# Exploring a minibinder against a Janibacter DUF3263 protein

The target was a DUF3263 domain-containing protein from Janibacter, possibly just one domain of it, and the binder was a 92-residue helical miniprotein. The structures and binding effects described here, however plausible, were only predicted and not measured.

Target sequence: MSELEEQLLEVWRRWPHDQQRGRRVAAYKVLGLTEVRALQIVNGLLTDPAAWGHDPVTVARLRRLRDSRVRRAG

Starting design: MDERLFRFVERIFRLILAGAPPGRRERVLRDLRGASPEDAVHALLGAVRQPRSNRERRERLAREIEAALASPDGLERLSEDHLAAMERIARE

Predicted structure:
Amino acid sequence: MSELEEQLLEVWRRWPHDQQRGRRVAAYKVLGLTEVRALQIVNGLLTDPAAWGHDPVTVARLRRLRDSRVRRAG
Amino acid sequence: MDERLFRFVERIFRLILAGAPPGRRERVLRDLRGASPEDAVHALLGAVRQPRSNRERRERLAREIEAALASPDGLERLSEDHLAAMERIARE
Repeated sequence: MSELEEQLLEVWRRWPHDQQRGRRVAAYKVLGLTEVRALQIVNGLLTDPAAWGHDPVTVARLRRLRDSRVRRAG
Repeated sequence: MDERLFRFVERIFRLILAGAPPGRRERVLRDLRGASPEDAVHALLGAVRQPRSNRERRERLAREIEAALASPDGLERLSEDHLAAMERIARE
């Protein structure tokens, strides 16, 4: 798992809530990423065994967030 | 979170993270202590299922843990048998 991928998980570990989105966007900018690009990378990590081994709590939280959004959208 | 549940989660993660750098292990354990019970259980079950080795044994163990957690008295039995099973899986 790349250093960038680890840093993106750390962004979500530190600022996981909807009202903290602005902090996450600022962190993505420091990493040289647009929010769209950052979210594409993070979405790929949710099924990556290396991401689960690195930060299982953050990955589990993000998967639950995605599952609730999928369930609502039908 | 129930202290018995947390101790079980902690012991499983110590086995799973035995080869991880000490800083990562301690960070994960700290995050688990602060997590909601739902997040901690989801993280536990994911960590049991995620490695590519022994997939059938890992899936069976994850399902047994899920069934035990649905039972009022399952935590007591969960700590002994499931830790031994996880240790065997981790050794291989």

The binder's first three helices lay against a mostly helical stretch of the target. Binder Phe13, Val28 and Ala43 gathered around target Pro56, with binder Leu32 against target Val57. To one side, binder Arg24 and Arg27 met target His54. To the other, binder Asp39 formed salt bridges with target Arg61 and Arg64. All mutations below were in the binder.

## Step 1

With aspartate in place of both His42 and Gly46, isoleucine in place of Ala47 and leucine in place of Arg52, predicted binding weakened. No reliable complex emerged. Gly46 and Ala47 had grazed target Trp52, so larger side chains may have crowded it, though no mutation was isolated. The starting design stayed.

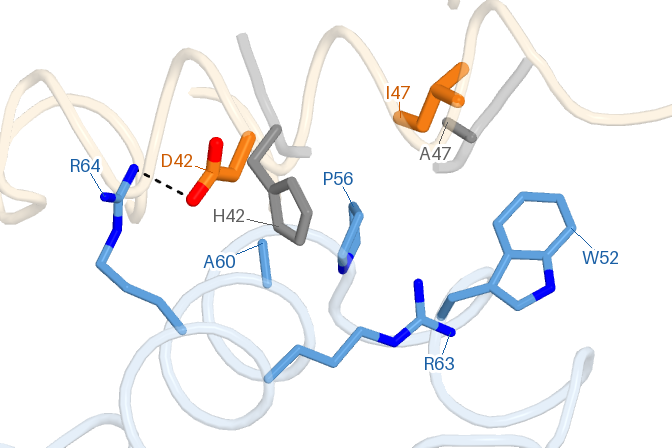
Aspartate 42 and isoleucine 47 with target Trp52, Pro56 and Arg64; close-ups show old side chains gray, new ones orange and target residues blue. Throughout, dashed lines are the polar contacts of just the one model drawn; the text counts only contacts that most of the models share.

## Step 2

For leucine in place of Ala35, the model expected binding to fall. This loop alanine had just reached target Val57, and the variant could not be placed with confidence. The gap perhaps had no room for leucine, and alanine was kept.

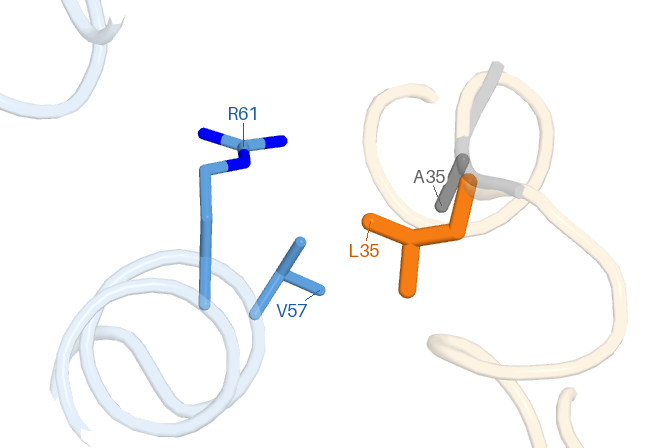
Leucine 35, laid onto the earlier pose, with target Val57 and Arg61.

## Step 3

The variant with aspartate in place of His42, histidine in place of Gln50 and proline in place of Arg52 showed far better predicted binding. His42 had rested against target Ala60 and Arg64, whereas aspartate formed a salt bridge with that arginine. His50 kept the contact with target Trp52, Pro52 settled against target Pro49, and binder Leu17 reached target Gly53.

Charge pairing and closer ring contacts plausibly helped, but the credit could not be divided. Since step 1 also included Asp42, its other mutations now looked the likelier trouble. This became the best design so far.

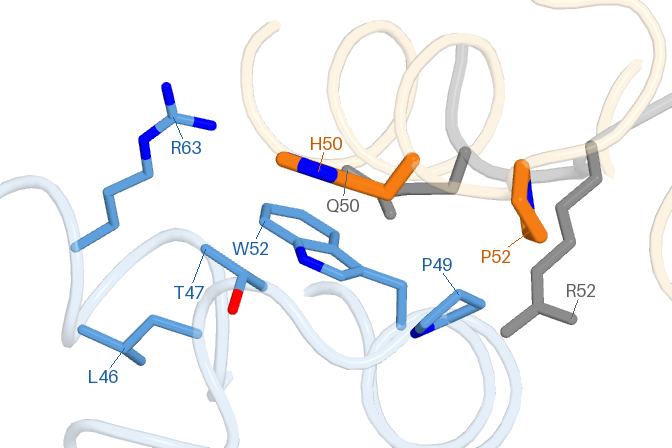
Histidine 50 and proline 52 with target Pro49, Trp52 and Arg63.

## Step 4

With lysine in place of Pro51, the binder was predicted to bind more strongly. Proline had brushed target Pro49, while lysine found no lasting partner. Binder Leu17 also left target Gly53, and binder Glu38 lost a salt bridge to target Arg64. The contacts did not explain the gain, but Lys51 was carried forward.

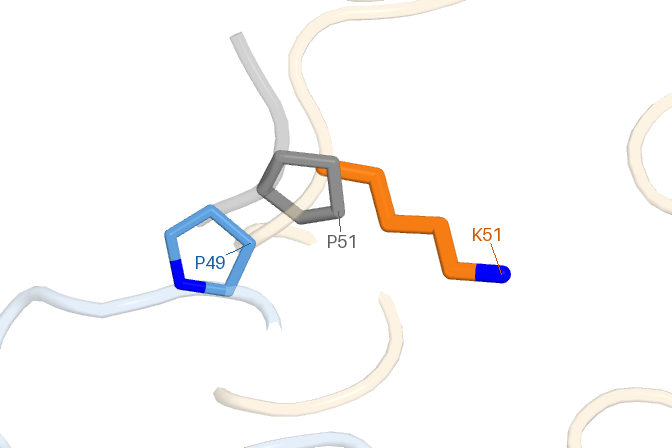
Lysine 51 with target Pro49.

## Step 5

For leucine in place of both Phe13 and Ala47, phenylalanine in place of Arg24 and glutamate in place of Leu32, the model expected binding to fall sharply. The complex became uncertain. Phe13 and Leu32 had covered target Pro56 and Val57, and a charge beside that nonpolar patch was one plausible cost. The set was dropped.

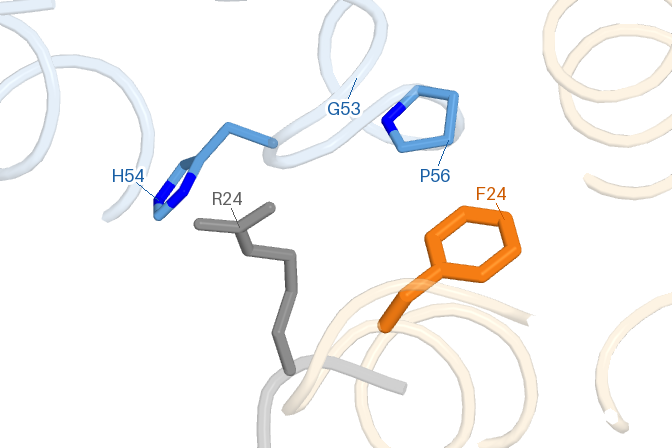
Phenylalanine 24 with target Gly53, His54 and Pro56.

## Step 6

The variant with tryptophan in place of Arg24 and isoleucine in place of both Val28 and Glu38 showed much poorer predicted binding. It had no dependable placement and was set aside. Added bulk may have disturbed the fit at target His54 and Pro56, and position 38 lost its negative charge near target Arg64.

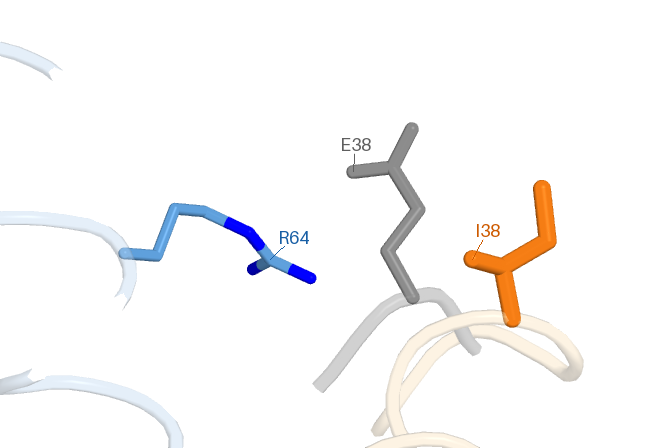
Isoleucine 38, laid onto the earlier pose, with target Arg64.

## Step 7

With tyrosine in place of Phe13, lysine in place of Arg27 and glycine in place of Ala43, predicted binding weakened greatly. Tyr13 reached target Pro56 and Val57, but Gly43 only skimmed the surface where alanine had sat against both. Lys27 paired with target Glu10, giving up arginine's hydrogen bond to the target's His54 backbone and salt bridge to its Asp55. Binder Asp31 and Leu32 left target Val57. The center seemed to have loosened, and nothing was kept.

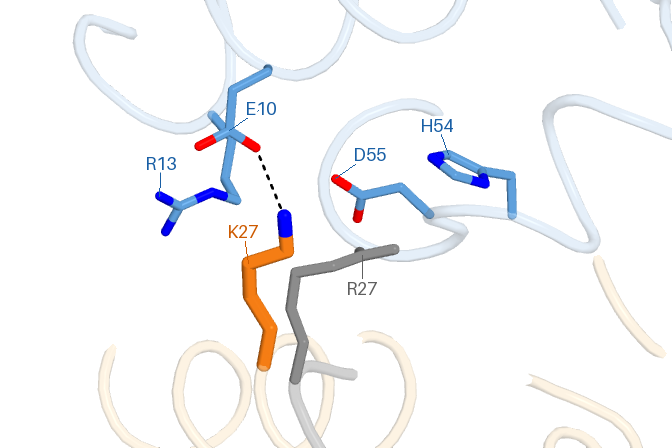
Lysine 27 with target Glu10, Arg13, His54 and Asp55.

## Step 8

For glutamate in place of Pro22, the model expected a steep fall in binding. Neither residue held a target contact. Elsewhere, binder Arg27 lost its hydrogen bond to the target's His54 backbone, and binder Asp39 its salt bridge to target Arg61. Proline may have helped shape helix 2, and it was retained.

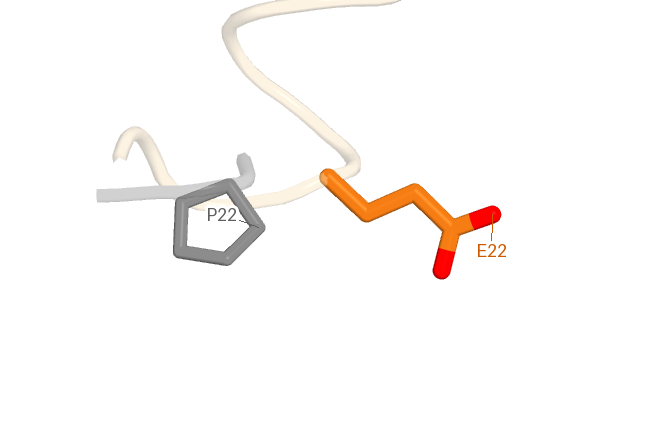
Glutamate 22, with no target residue close enough to draw.

## Step 9

The variant with serine in place of Met1, glutamine in place of Arg24, alanine in place of Gly34 and isoleucine in place of Leu61 showed better predicted binding. Only position 24 touched the target, trading arginine's contact with His54 for a hydrogen bond to the Gly53 backbone. Binder Leu17 returned to that glycine.

Binder Arg27 gained a further hydrogen bond to target His54 and moved away from the like-charged target Arg13, though it lost its salt bridge to target Asp55. Better polar pairing may explain the gain, but no mutation was tested alone. All four entered the best design so far.

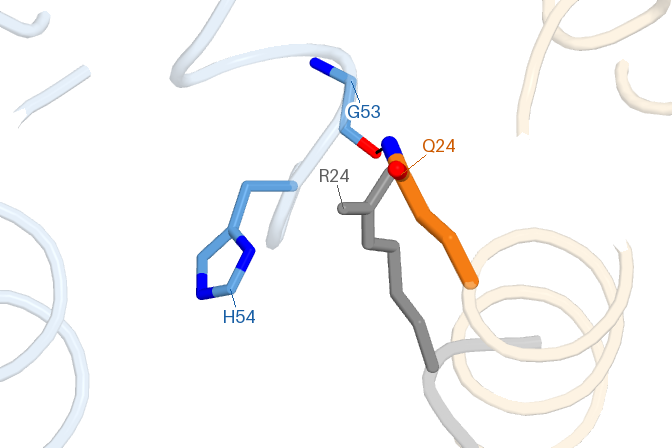
Glutamine 24 with target Gly53 and His54.

## Step 10

With glycine in place of Ser53, the binder was predicted to bind more weakly. Neither loop residue engaged the target. Binder His50 gained a hydrogen bond to target Trp52, but binder Arg27, Ala35 and Lys51 stopped resting against target His54, Val57 and Gly53, respectively. A floppier loop was a possible cause, and serine stayed.

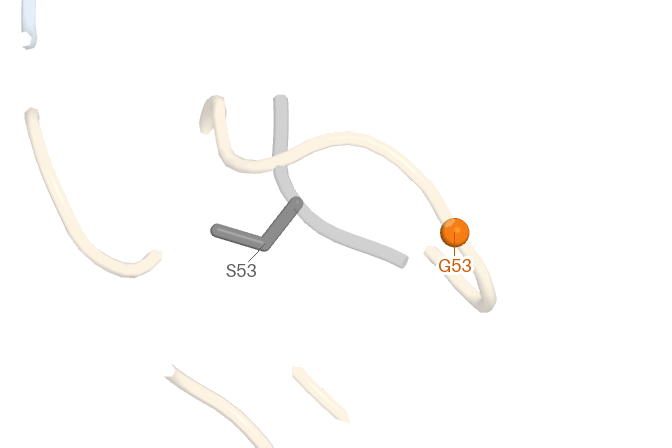
Glycine 53, with the old binder laid onto the new pose and no target residue nearby.

## Step 11

For alanine in place of Phe13, isoleucine in place of Leu17, leucine in place of Ala43 and serine in place of Gly46, the model expected binding to plunge. No convincing complex formed. Removing a ring on one side of target Pro56 and enlarging alanine on another probably spoiled the fit, and the set was discarded.

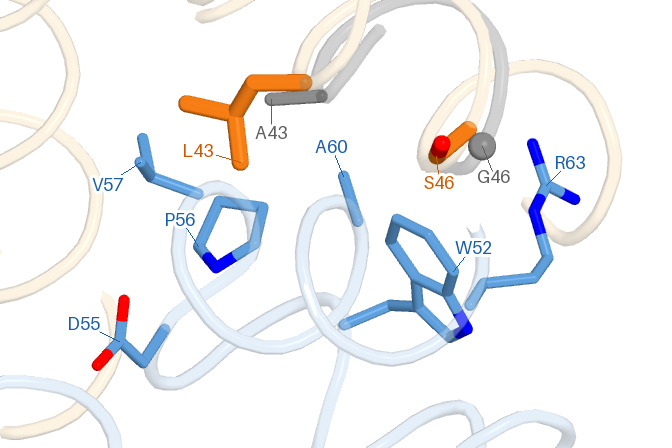
Leucine 43 and serine 46, laid onto the earlier pose, with target Trp52, Pro56 and Val57.

## Step 12

The variant with serine in place of Arg91 showed far poorer predicted binding. This helix 5 position had no steady target partner before or after. Binder Arg27, Lys51 and Pro52 lost close contacts, with no evident link to the mutation. Arginine remained.

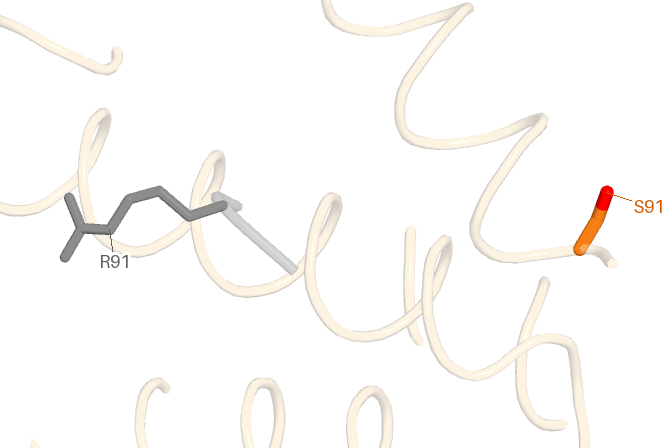
Serine 91, with the old binder laid onto the new pose and no target residue nearby.

## Step 13

With leucine in place of Ala47, predicted binding weakened markedly. Leucine pressed against target Trp52, which alanine had only grazed. However, binder Leu17 left target Gly53, and binder Arg27 lost a hydrogen bond and close contact with target His54. The bulk apparently shifted the binder, consistent with steps 1 and 5, so alanine stayed.

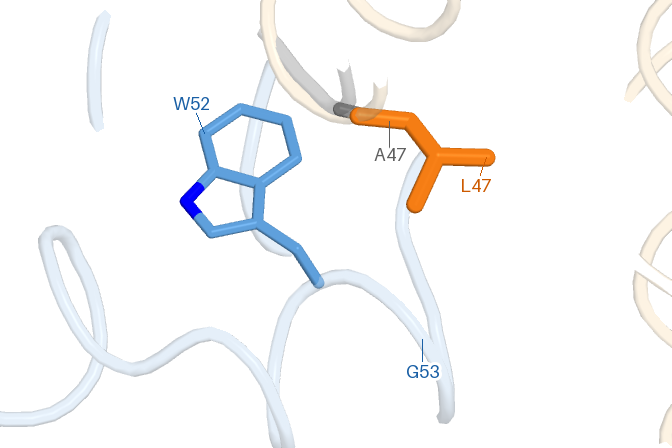
Leucine 47 with target Trp52 and Gly53.

## Step 14

For alanine in place of Asp39, glutamine in place of Asp42, phenylalanine in place of Gly46 and valine in place of Ala47, the model expected binding to drop heavily. The variant's position was unresolved, and it was abandoned. It removed the charges paired with target Arg61 and Arg64 and added bulk beside target Trp52, and either could have been costly.

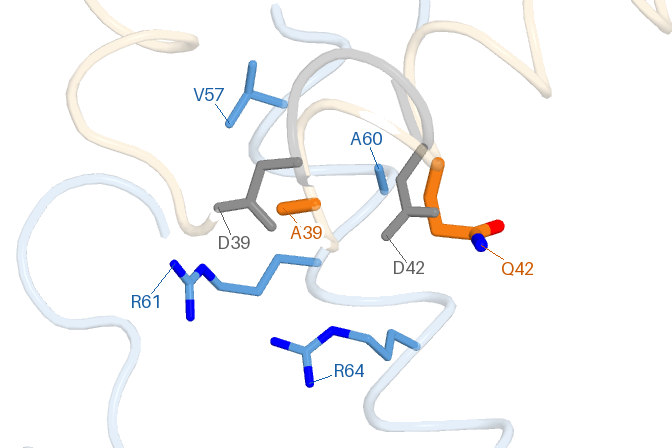
Glutamine 42 and alanine 39 with target Ala60, Arg61 and Arg64.

## Step 15

The variant with phenylalanine in place of Ile16, proline in place of Asn54 and asparagine in place of Leu78 showed much poorer predicted binding. No trustworthy complex resulted. None of the original residues had steadily touched the target, so a disturbed binder fold was only a guess. They were all retained.

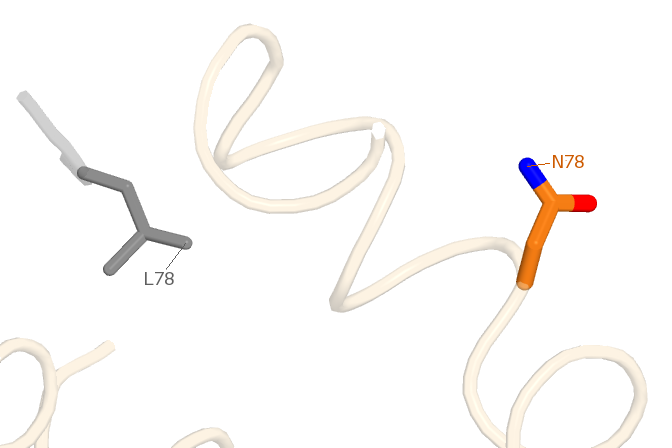
Asparagine 78, laid onto the earlier pose, with no target residue nearby.

## Step 16

With isoleucine in place of Ala35, glutamate in place of Asp39, tryptophan in place of Gly46 and asparagine in place of His50, predicted binding weakened severely. The placement was unreliable. His50 had lain against target Trp52 and hydrogen-bonded to target Arg63. Losing its ring, or crowding positions 35 and 46, may have mattered. The set was dropped.

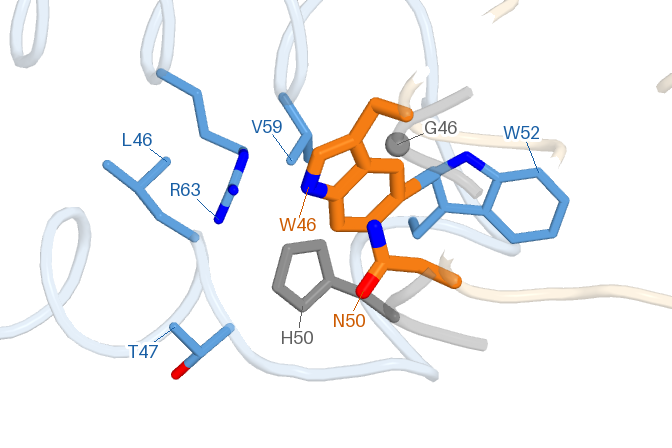
Tryptophan 46 and asparagine 50 with target Trp52 and Arg63.

## Step 17

For phenylalanine in place of Leu17, glutamate in place of Arg27 and valine in place of Ala35, the model expected binding to fall a long way. The variant never settled convincingly and was not kept. Glutamate could not replace arginine as a hydrogen-bond donor to target His54, and position 35 had again grown beside target Val57.

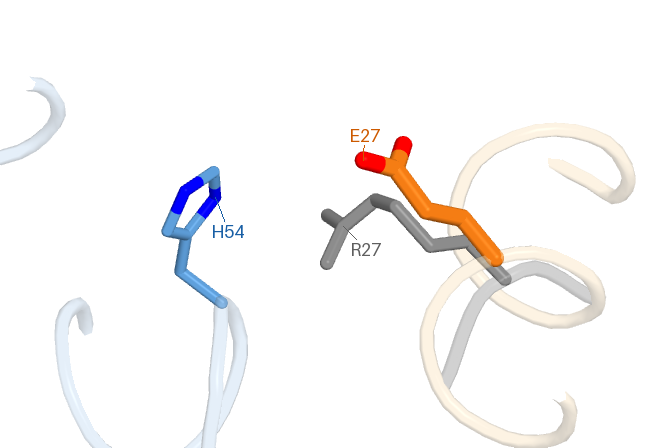
Glutamate 27, laid onto the earlier pose, with target His54.

## Step 18

The variant with lysine in place of both Arg27 and Leu32, phenylalanine in place of Arg49 and leucine in place of Pro52 showed far poorer predicted binding. Its binding geometry was uncertain. Removing Arg49's like charge near target Arg63 might have helped, but perhaps not enough to offset changing the partners of target Pro49, His54 and Val57. It too was dropped.

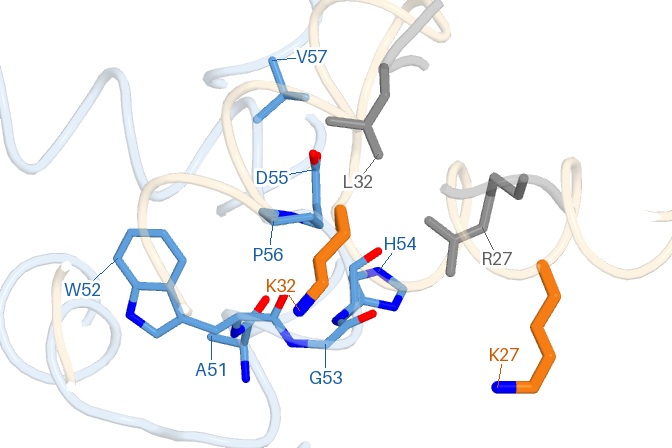
Lysines 27 and 32, laid onto the earlier pose, with target His54, Asp55 and Val57.

## What the predictions favored

The best design overall came from step 9 and included the mutations of steps 3 and 4. It had a confidently modelled interface and far better predicted binding than the start.

Final design: SDERLFRFVERIFRLILAGAPPGQRERVLRDLRAASPEDAVDALLGAVRHKPSNRERRERIAREIEAALASPDGLERLSEDHLAAMERIARE

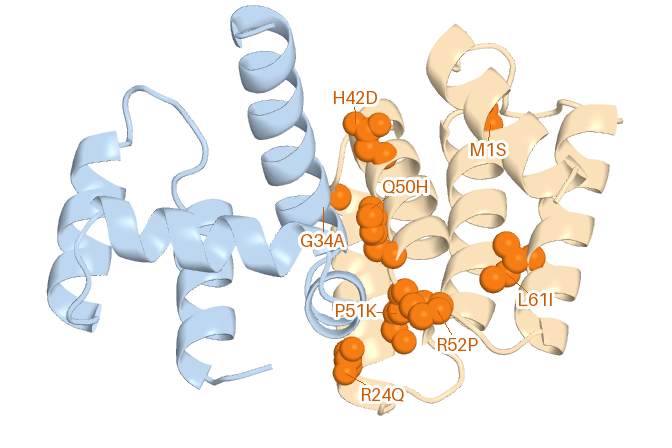
The final complex, with the target pale blue, the binder pale orange and side chains that differ from the start as orange spheres.

The predictions favored a snug nonpolar center, with binder Phe13, Val28, Leu32, Ala35 and Ala43 around target Pro56 and Val57. On one flank, they favored hydrogen-bond donors, Gln24 and Arg27, facing target Gly53 and His54, with binder Leu17 alongside. On the other, they favored acidic Asp39 and Asp42 facing target Arg61 and Arg64. The rings of binder His50 and Pro52 met target Trp52 and Pro49. Most of these preferences rested on contacts and grouped mutations, whereas the unexplained benefit of Lys51 was seen alone.

The predictions disfavored extra bulk at binder positions 35 and 47, where leucine alone lowered expected binding. Variants that enlarged Gly46, put a charge at 32 or replaced Arg27 also lost ground, though always alongside other mutations. Lacking a target contact did not make a position safe to change, as binder Pro22, Ser53 and Arg91 showed.